The target is restriction endonuclease subunit S from Helicobacter heilmannii, or possibly one domain of it.

Target sequence: MEGLEHLPAGWGVKRLYDVAFQPKDRIRISHLTPKNYVGVDNLLQNGQGKREATFIPKGNAKTSGYAQNDILIGNIRPYLKKIWLADTEGGTNGDVVVLRVRNAGVVAPRFLYYVLRRDAFFDYMMRFIKGVKMPRGDKKAILNFKIPLPPLPEQHAIAA

Starting minibinder: MKYYENMTPEELLEEAIEDIIAYAEEYSDPERVKSFAVSTVEDFPDLLKAMEEAKEEEEEEEEQ

Co-folded model of the target and the binder:
């Protein structure tokens, strides 16, 4: 992992699972709108966020939920670098990985988003893709990705 | 991202088509499959541009 060998004094290295987790929140499909539903089909390439959904599931079931400050990552063809820092709550599906910061006093969500939107993370995801057709990232392997962790004031300055 | 630096545009297009086929085999909702297929096609022009830029960088490095 380039950029981790010669960090400034006071910076650490953490595995993603030390600072984030994959939430198990659920949301009723009846609460979904084009603005709050996220699939790989409405996430934009190269970290450009998302557009409004053209497809929303129907029915009485629940689907995966996400909250403000969650990081949503497209899990089909990771080299597309589809990633969005949520500015609201909503719903998603199994084609998208949701990451939530464990403690915002240790890792700022915007800082983590800034780190993960870079090539290094998506190159890492590509090393662990599953399937011959429609390659998907390995959701468990994602949590082993290592990140630089500066003190919180520097995180805010970097993410400003 | 350097995944595509060892691929041709034709190979990337074939991969995208195979992904659409696989998605249609996995999901039965035609509107979901249509949305995925449309987005996959819409992603392709920007992907080709990124691939061209990666090849130009590689050629410049080899000339050194």
């Amino acid at each position: 992992m380039e950029g981790l060998e010669h960090l400034p004094a006071g910076w650490g290295v953490k595995r993603l699972y030390d600072v984030a987790f994959q939430p198990k929140d659920r949301i009723r499909i009846s609460h979904l709108t084009p603005k709050n539903y996220v699939g790989v089909d409405n996430l934009l390439q190269n970290g450009q966020g998302k557009r409004e959904a053209t497809f929303i599931p129907k029915g009485n079931a629940k689907t995966s939920g996400y909250a403000q400050n969650d990081i949503l990552i497209g899990n089909i063809r990771p080299y597309l670098k589809k990633i969005w820092l949520a500015d609201t709550e909503g719903g998603t599906n199994g084609d998208v990985v949701v990451l939530r910061v464990r403690n915002a006093g240790v890792v700022a969500p915007r800082f983590l988003y800034y780190v993960l939107r870079r090539d290094a993370f998506f190159d890492y995801m590509m090393r662990f893709i599953k399937g011959v057709k429609m390659p998907r990232g390995d959701k468990k392997a994602i949590l082993n990705f290592k990140i630089p962790l500066p003190p919180l004031p520097e995180q805010h300055a970097i993410a400003a | 991202m350097k995944y595509y630096e060892n691929m041709t545009p034709e190979e990337l297009l074939e991969e995208a088509i195979e992904d659409i086929i696989a998605y249609a085999e996995e999901y039965s909702d035609p509107e979901r499959v249509k949305s995925f297929a449309v987005s996959t096609v819409e992603d392709f022009p920007d992907l080709l541009k990124a691939m061209e830029e990666a090849k130009e960088e590689e050629e410049e490095e080899e000339e050194q």

Every complex we look at is a computer model, and every binding outcome is a prediction drawn from those models, not a measurement.

Our first trial makes two swaps, E18D and D46W, and the pair is predicted to help. Position 18, in the binder's first helix, has no lasting contact with either side chain. In the second helix, Asp46 only grazes the target's Gln45, whereas Trp46 lies against Gln45, Asn46 and Leu80. Burying that broad ring is the likelier source of the gain, though the swaps come together. Both go into the running best.

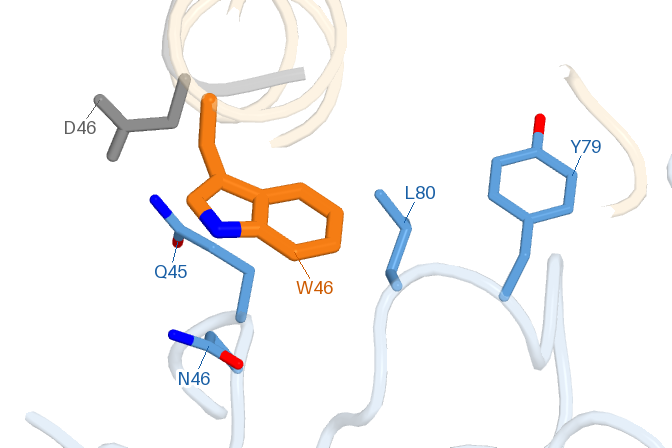
D46W beside the target's Gln45, Asn46, Tyr79 and Leu80, with the old side chain gray, the new one orange and target residues blue. These views use one predicted model apiece and draw its polar contacts as dashes; the text follows the consensus of the predictions, so the two can differ.

Next come Y3E and E31Q, and predicted engagement of the target wanes sharply. Tyr3, in the binder's opening loop, rests on the target's Tyr79 and Met126, and glutamate holds on to neither. Position 31 touches the target's Phe55 either way. So we suspect the loss of an aromatic ring from a greasy patch, and we keep neither swap.

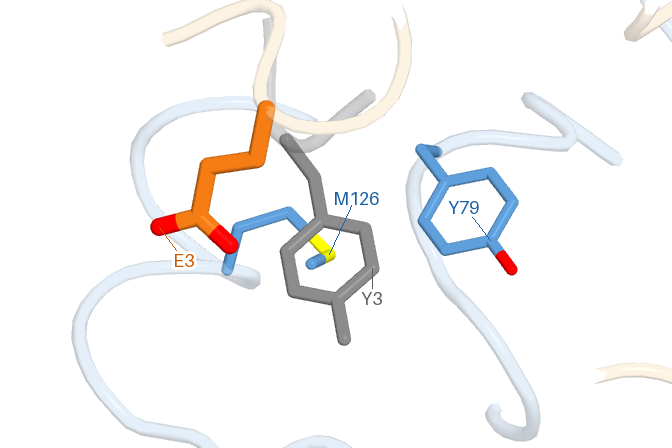
Y3E with the target's Tyr79 and Met126.

With L12I and S39R, the modeled complex binds far less tightly than the running best. Position 12 stays off the target. Arg39, in the second helix, keeps serine's contact with the target's Asp41 and adds a hydrogen bond to Gln45, but it brings positive charge close to the target's Arg51 and Lys82. Repulsion may outweigh the new bond, although an effect of Ile12 on the binder's own helix remains possible.

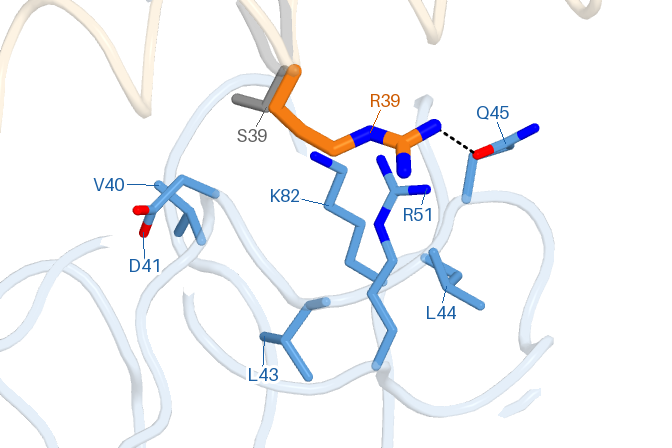
S39R among target residues including Asp41, Gln45, Arg51 and Lys82.

Now we try M1E and E42D, which seem to hurt in the model. The binder's Met1 loses a glancing touch with the target's Asp123, while the shorter Asp42 still forms a salt bridge with the target's Arg51. The contacts don't really explain this drop, and the running best stands.

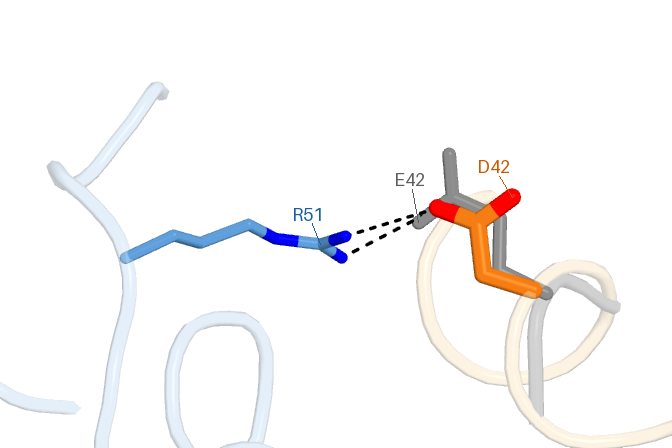
E42D with the target's Arg51.

The next trial pairs A16Y with W46F, and engagement is predicted to wane. Tyr16, in the first helix, does more than alanine did, leaning on the target's Arg77 and Tyr79 and hydrogen bonding to the latter. But Phe46 keeps none of tryptophan's contacts with the target's Gln45, Asn46 and Leu80. That suggests being aromatic isn't enough at 46, where the reach of the larger ring may matter.

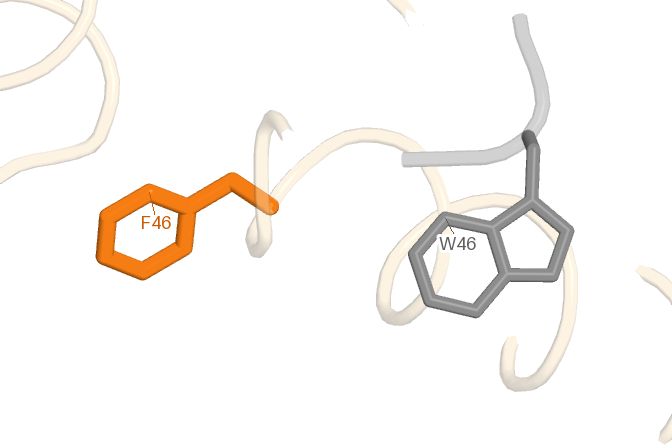
W46F, with the old binder laid onto the new pose and no target residue close enough to draw.

Swap in T40V and D43L, and the complex is expected to bind less tightly than the running best. Both sit in the second helix. Val40 gives up threonine's faint touch with the target's Arg77. Leu43 lies against the target's Gln45 and Leu80, but it cannot make Asp43's salt bridge to Lys82. Nonpolar contact is probably a poor trade for that charge pair.

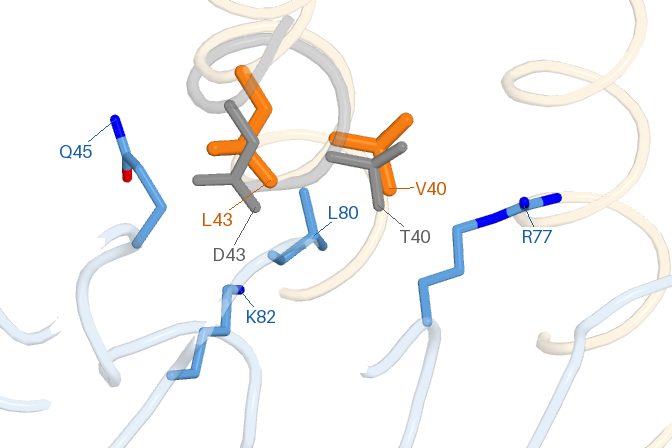
D43L and T40V with the target's Gln45, Arg77, Leu80 and Lys82.

Here is a single swap, E5L, and it seems to do essentially nothing to predicted binding. Neither glutamate nor leucine at this loop position settles against the target, which fits that indifference. The running best keeps Glu5.

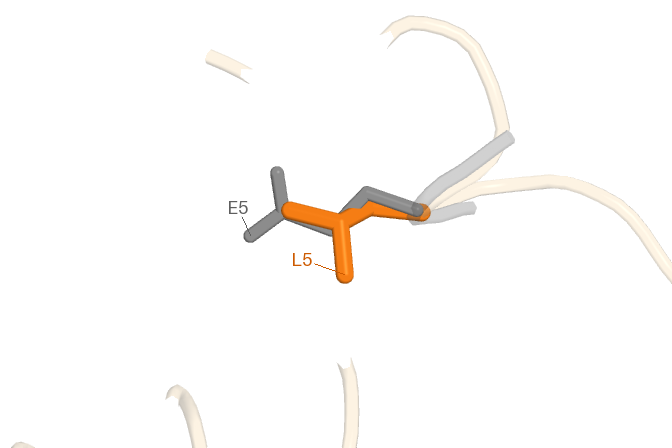
E5L, with no target residue near enough to be drawn.

With Y4Q and L12Y, computed engagement falls steeply. The binder's Tyr4 sits against the target's Tyr79, while glutamine only brushes Tyr79 and Met126, and the new Tyr12 scarcely reaches Tyr79. The binder's Tyr3 also slips off Met126, and its Leu47 off Tyr79. Removing Tyr4 may loosen this whole cluster, but notice that both trials replacing Leu12 have gone badly, so we can't clear that swap.

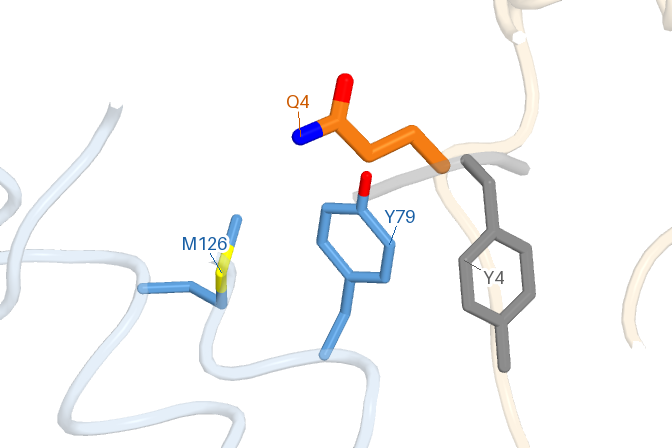
Y4Q with the target's Tyr79 and Met126.

Now take E26D alone. The predicted complex binds less tightly than the running best. Glu26, in the first helix, forms a salt bridge with the target's Arg136, whereas aspartate only skims Arg136 and Met134. The binder's Asp19 also loses its hydrogen bond to the Met134 backbone. The charge is the same, so the likely problem is reach: aspartate is one carbon shorter.

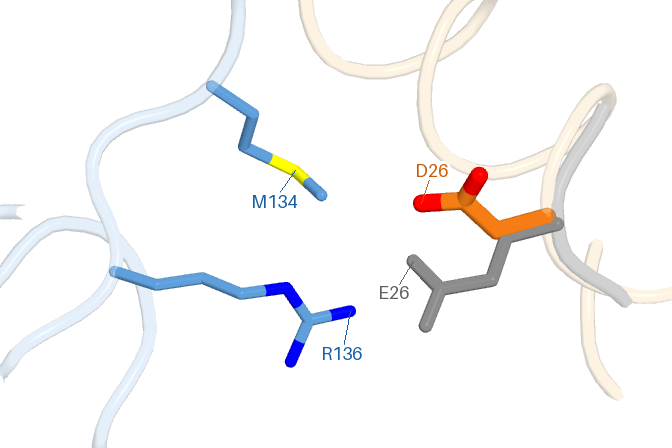
E26D with the target's Met134 and Arg136.

We move to K2S with W46D, a combination predicted to hurt. Lys2, in the opening loop, forms salt bridges with the target's Asp119 and Asp123, and serine loses them. Going back to Asp46 reduces tryptophan's broad contact to a graze of the target's Gln45. Either loss could account for the result, and we can't divide the blame.

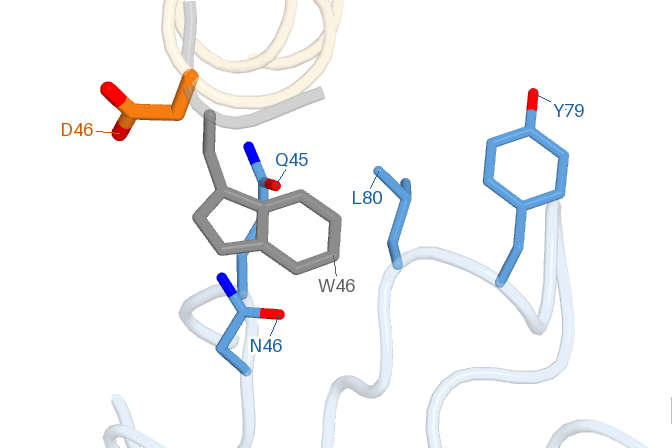
W46D with the target's Gln45, Asn46, Tyr79 and Leu80.

The following trial combines E5L with A16S, and predicted engagement intensifies. Leu5 still stays clear of the target. Ala16 hardly meets the target's Arg77, but serine's hydroxyl hydrogen bonds to it. Elsewhere, the binder's Glu25 pairs with the target's Lys133, and Trp46 extends its contact to Lys81. Since E5L alone made no real difference, Ser16 probably deserves the credit. We carry both swaps forward.

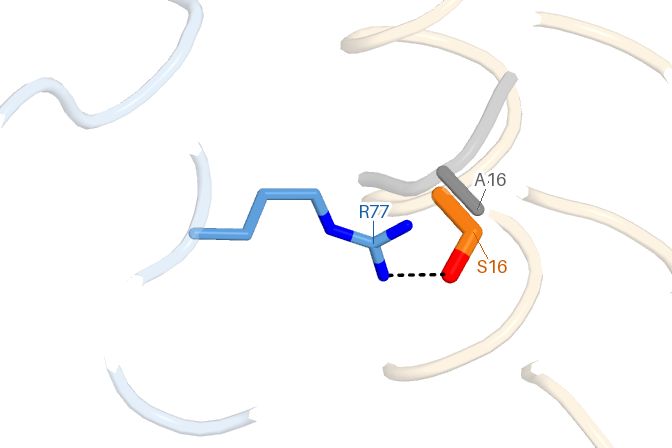
A16S with the target's Arg77.

Then comes D19S, and the modeled complex binds more tightly than the running best. This may surprise you, because the binder's Asp19 has a salt bridge with the target's Arg77, and serine gives that up, keeping only the contact with Met134. The binder's Glu25 loses its bridge too. Meanwhile, its Glu15 gains a hydrogen bond to the target's Tyr79, and its Tyr3 reaches Ile129. Perhaps a small, neutral residue is easier to bury here and lets its neighbors settle. Ser19 joins the running best.

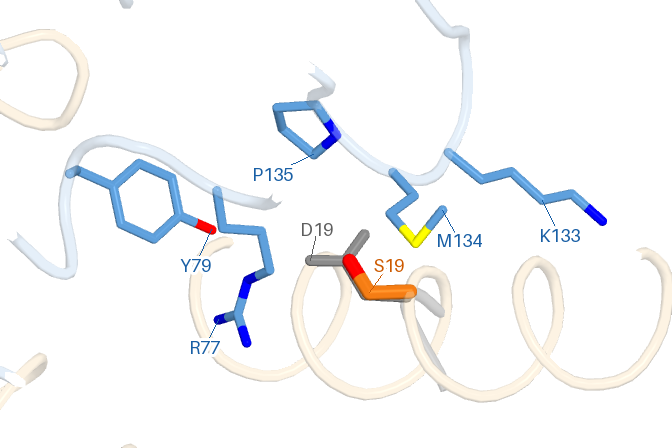
D19S with the target's Arg77, Tyr79, Lys133, Met134 and Pro135.

What about S35W with L47Y? In the model, they seem to hurt a great deal. Ser35, in the second helix, hydrogen bonds to the target's Asp41 and Thr54, while tryptophan lies against Thr54 and Phe55 without those bonds. Tyr47 keeps leucine's contact with the target's Tyr79 but loses Leu80. Both swaps add bulk and give up something specific, so both may contribute.

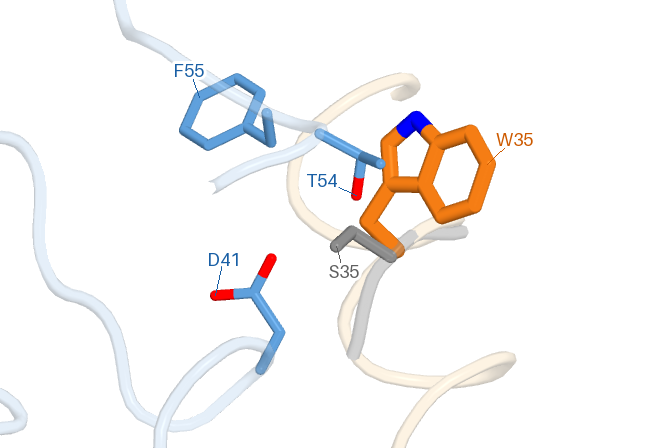
S35W with the target's Asp41, Thr54 and Phe55.

With S19R and E42Y, engagement is expected to weaken. Arg19 touches more of the target than serine does, spanning Arg77, Met134 and Pro135, but it sets a positive charge beside Arg77. Tyr42 forfeits the salt bridge to the target's Arg51. Either could be the cost, and the result at least fits the idea that position 19 prefers something small and uncharged.

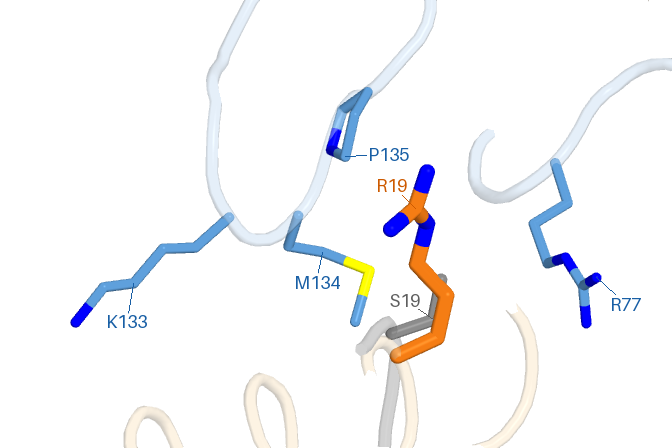
S19R with the target's Arg77, Lys133, Met134 and Pro135.

Next is S39A by itself, and the complex is predicted to bind about as tightly as the running best. Alanine rests on the target's Asp41 just as serine does, so the hydroxyl appears dispensable. Ser39 stays.

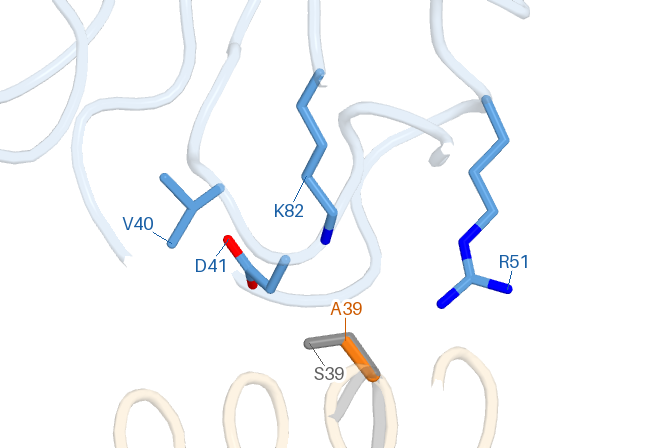
S39A with the target's Val40, Asp41, Arg51 and Lys82.

Pair S39E with W46A, and the swaps seem to hurt predicted binding badly. Glu39 stays against the target's Asp41 and gains a salt bridge to Lys82. Ala46, however, retains only a trace of contact with the target's Gln45, and the binder's Lys2 loses its bridges to Asp119 and Asp123. Losing tryptophan is the obvious suspect. Still, long, charged residues of either sign at 39 have now appeared in much poorer designs, so crowding there may contribute.

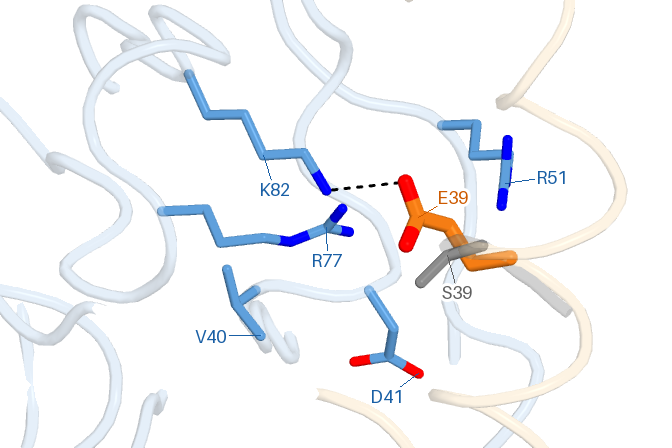
S39E with the target's Val40, Asp41, Arg51, Arg77 and Lys82.

Now Y23T and S35I go in together, and modeled engagement wanes. Tyr23, in the first helix, lies against the target's Ile76 and Met134 and hydrogen bonds to Asp95; threonine reaches only Met134. Ile35 touches the target's Asp41 and Phe55 but, like tryptophan, lacks serine's hydrogen bonds. Each position plausibly needs what it has lost, and neither swap is kept.

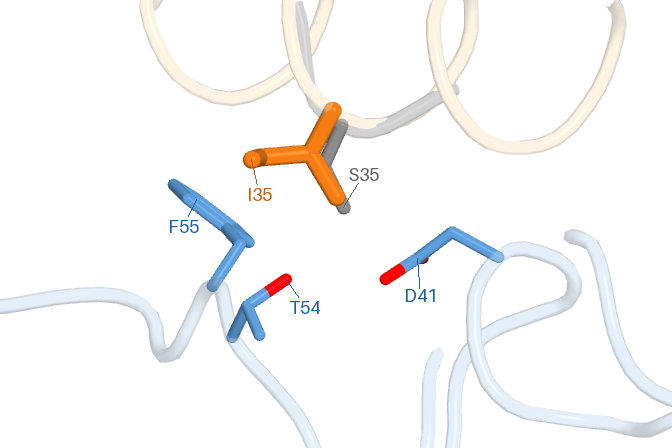
S35I with the target's Asp41, Thr54 and Phe55.

The best design overall is therefore the one we reached with D19S, carrying E5L, A16S, E18D, D19S and D46W. It is predicted to bind far better than the starting design, and the model is confident in its interface.

Final sequence: MKYYLNMTPEELLEESIDSIIAYAEEYSDPERVKSFAVSTVEDFPWLLKAMEEAKEEEEEEEEQ

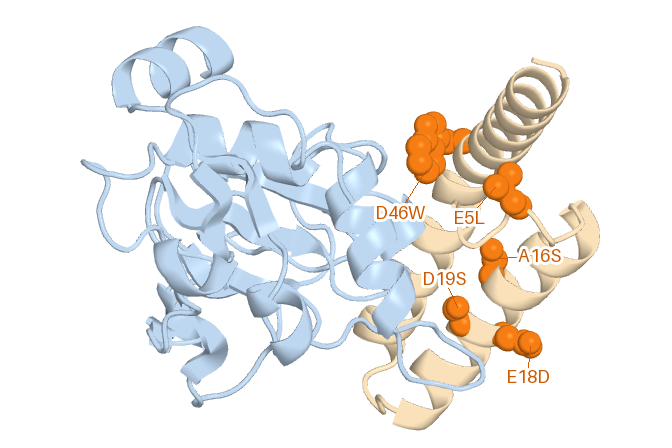
The whole final complex, with the target pale blue, the binder pale orange and side chains that differ from the start shown as orange spheres.

So what does this target want from a binder? Remembering that most swaps came in pairs, the predictions favor large rings on its nonpolar patches: Tyr3 and Tyr4 around the target's Tyr79, Tyr23 against Ile76 and Met134, and tryptophan at 46 over Gln45, Asn46, Leu80 and Lys81, with Leu47 alongside. The binder's Phe36, against the target's Val40 and Ile76, and its Arg32, against Phe55 and Asp95, also belong to the interface but were never varied.

The predictions also favor complementary charges that can reach their partners. That means the binder's Lys2 for the target's Asp119 and Asp123, glutamate at 26 for Arg136, Glu42 for Arg51, and Asp43 for Lys82. Elsewhere they favor small side chains: serine at 16 to bond with the target's Arg77, serine at 19 beside Met134, serine at 35 to bond with Asp41 and Thr54, and serine or alanine at 39.

They argue against shrinking the aromatic anchors, shortening Glu26, putting bulk at 35 or 39, and placing arginine beside the target's own positive charges. And they give us no reason to chase a contact for its own sake, since the modeled binder improves when it gives up the salt bridge at position 19.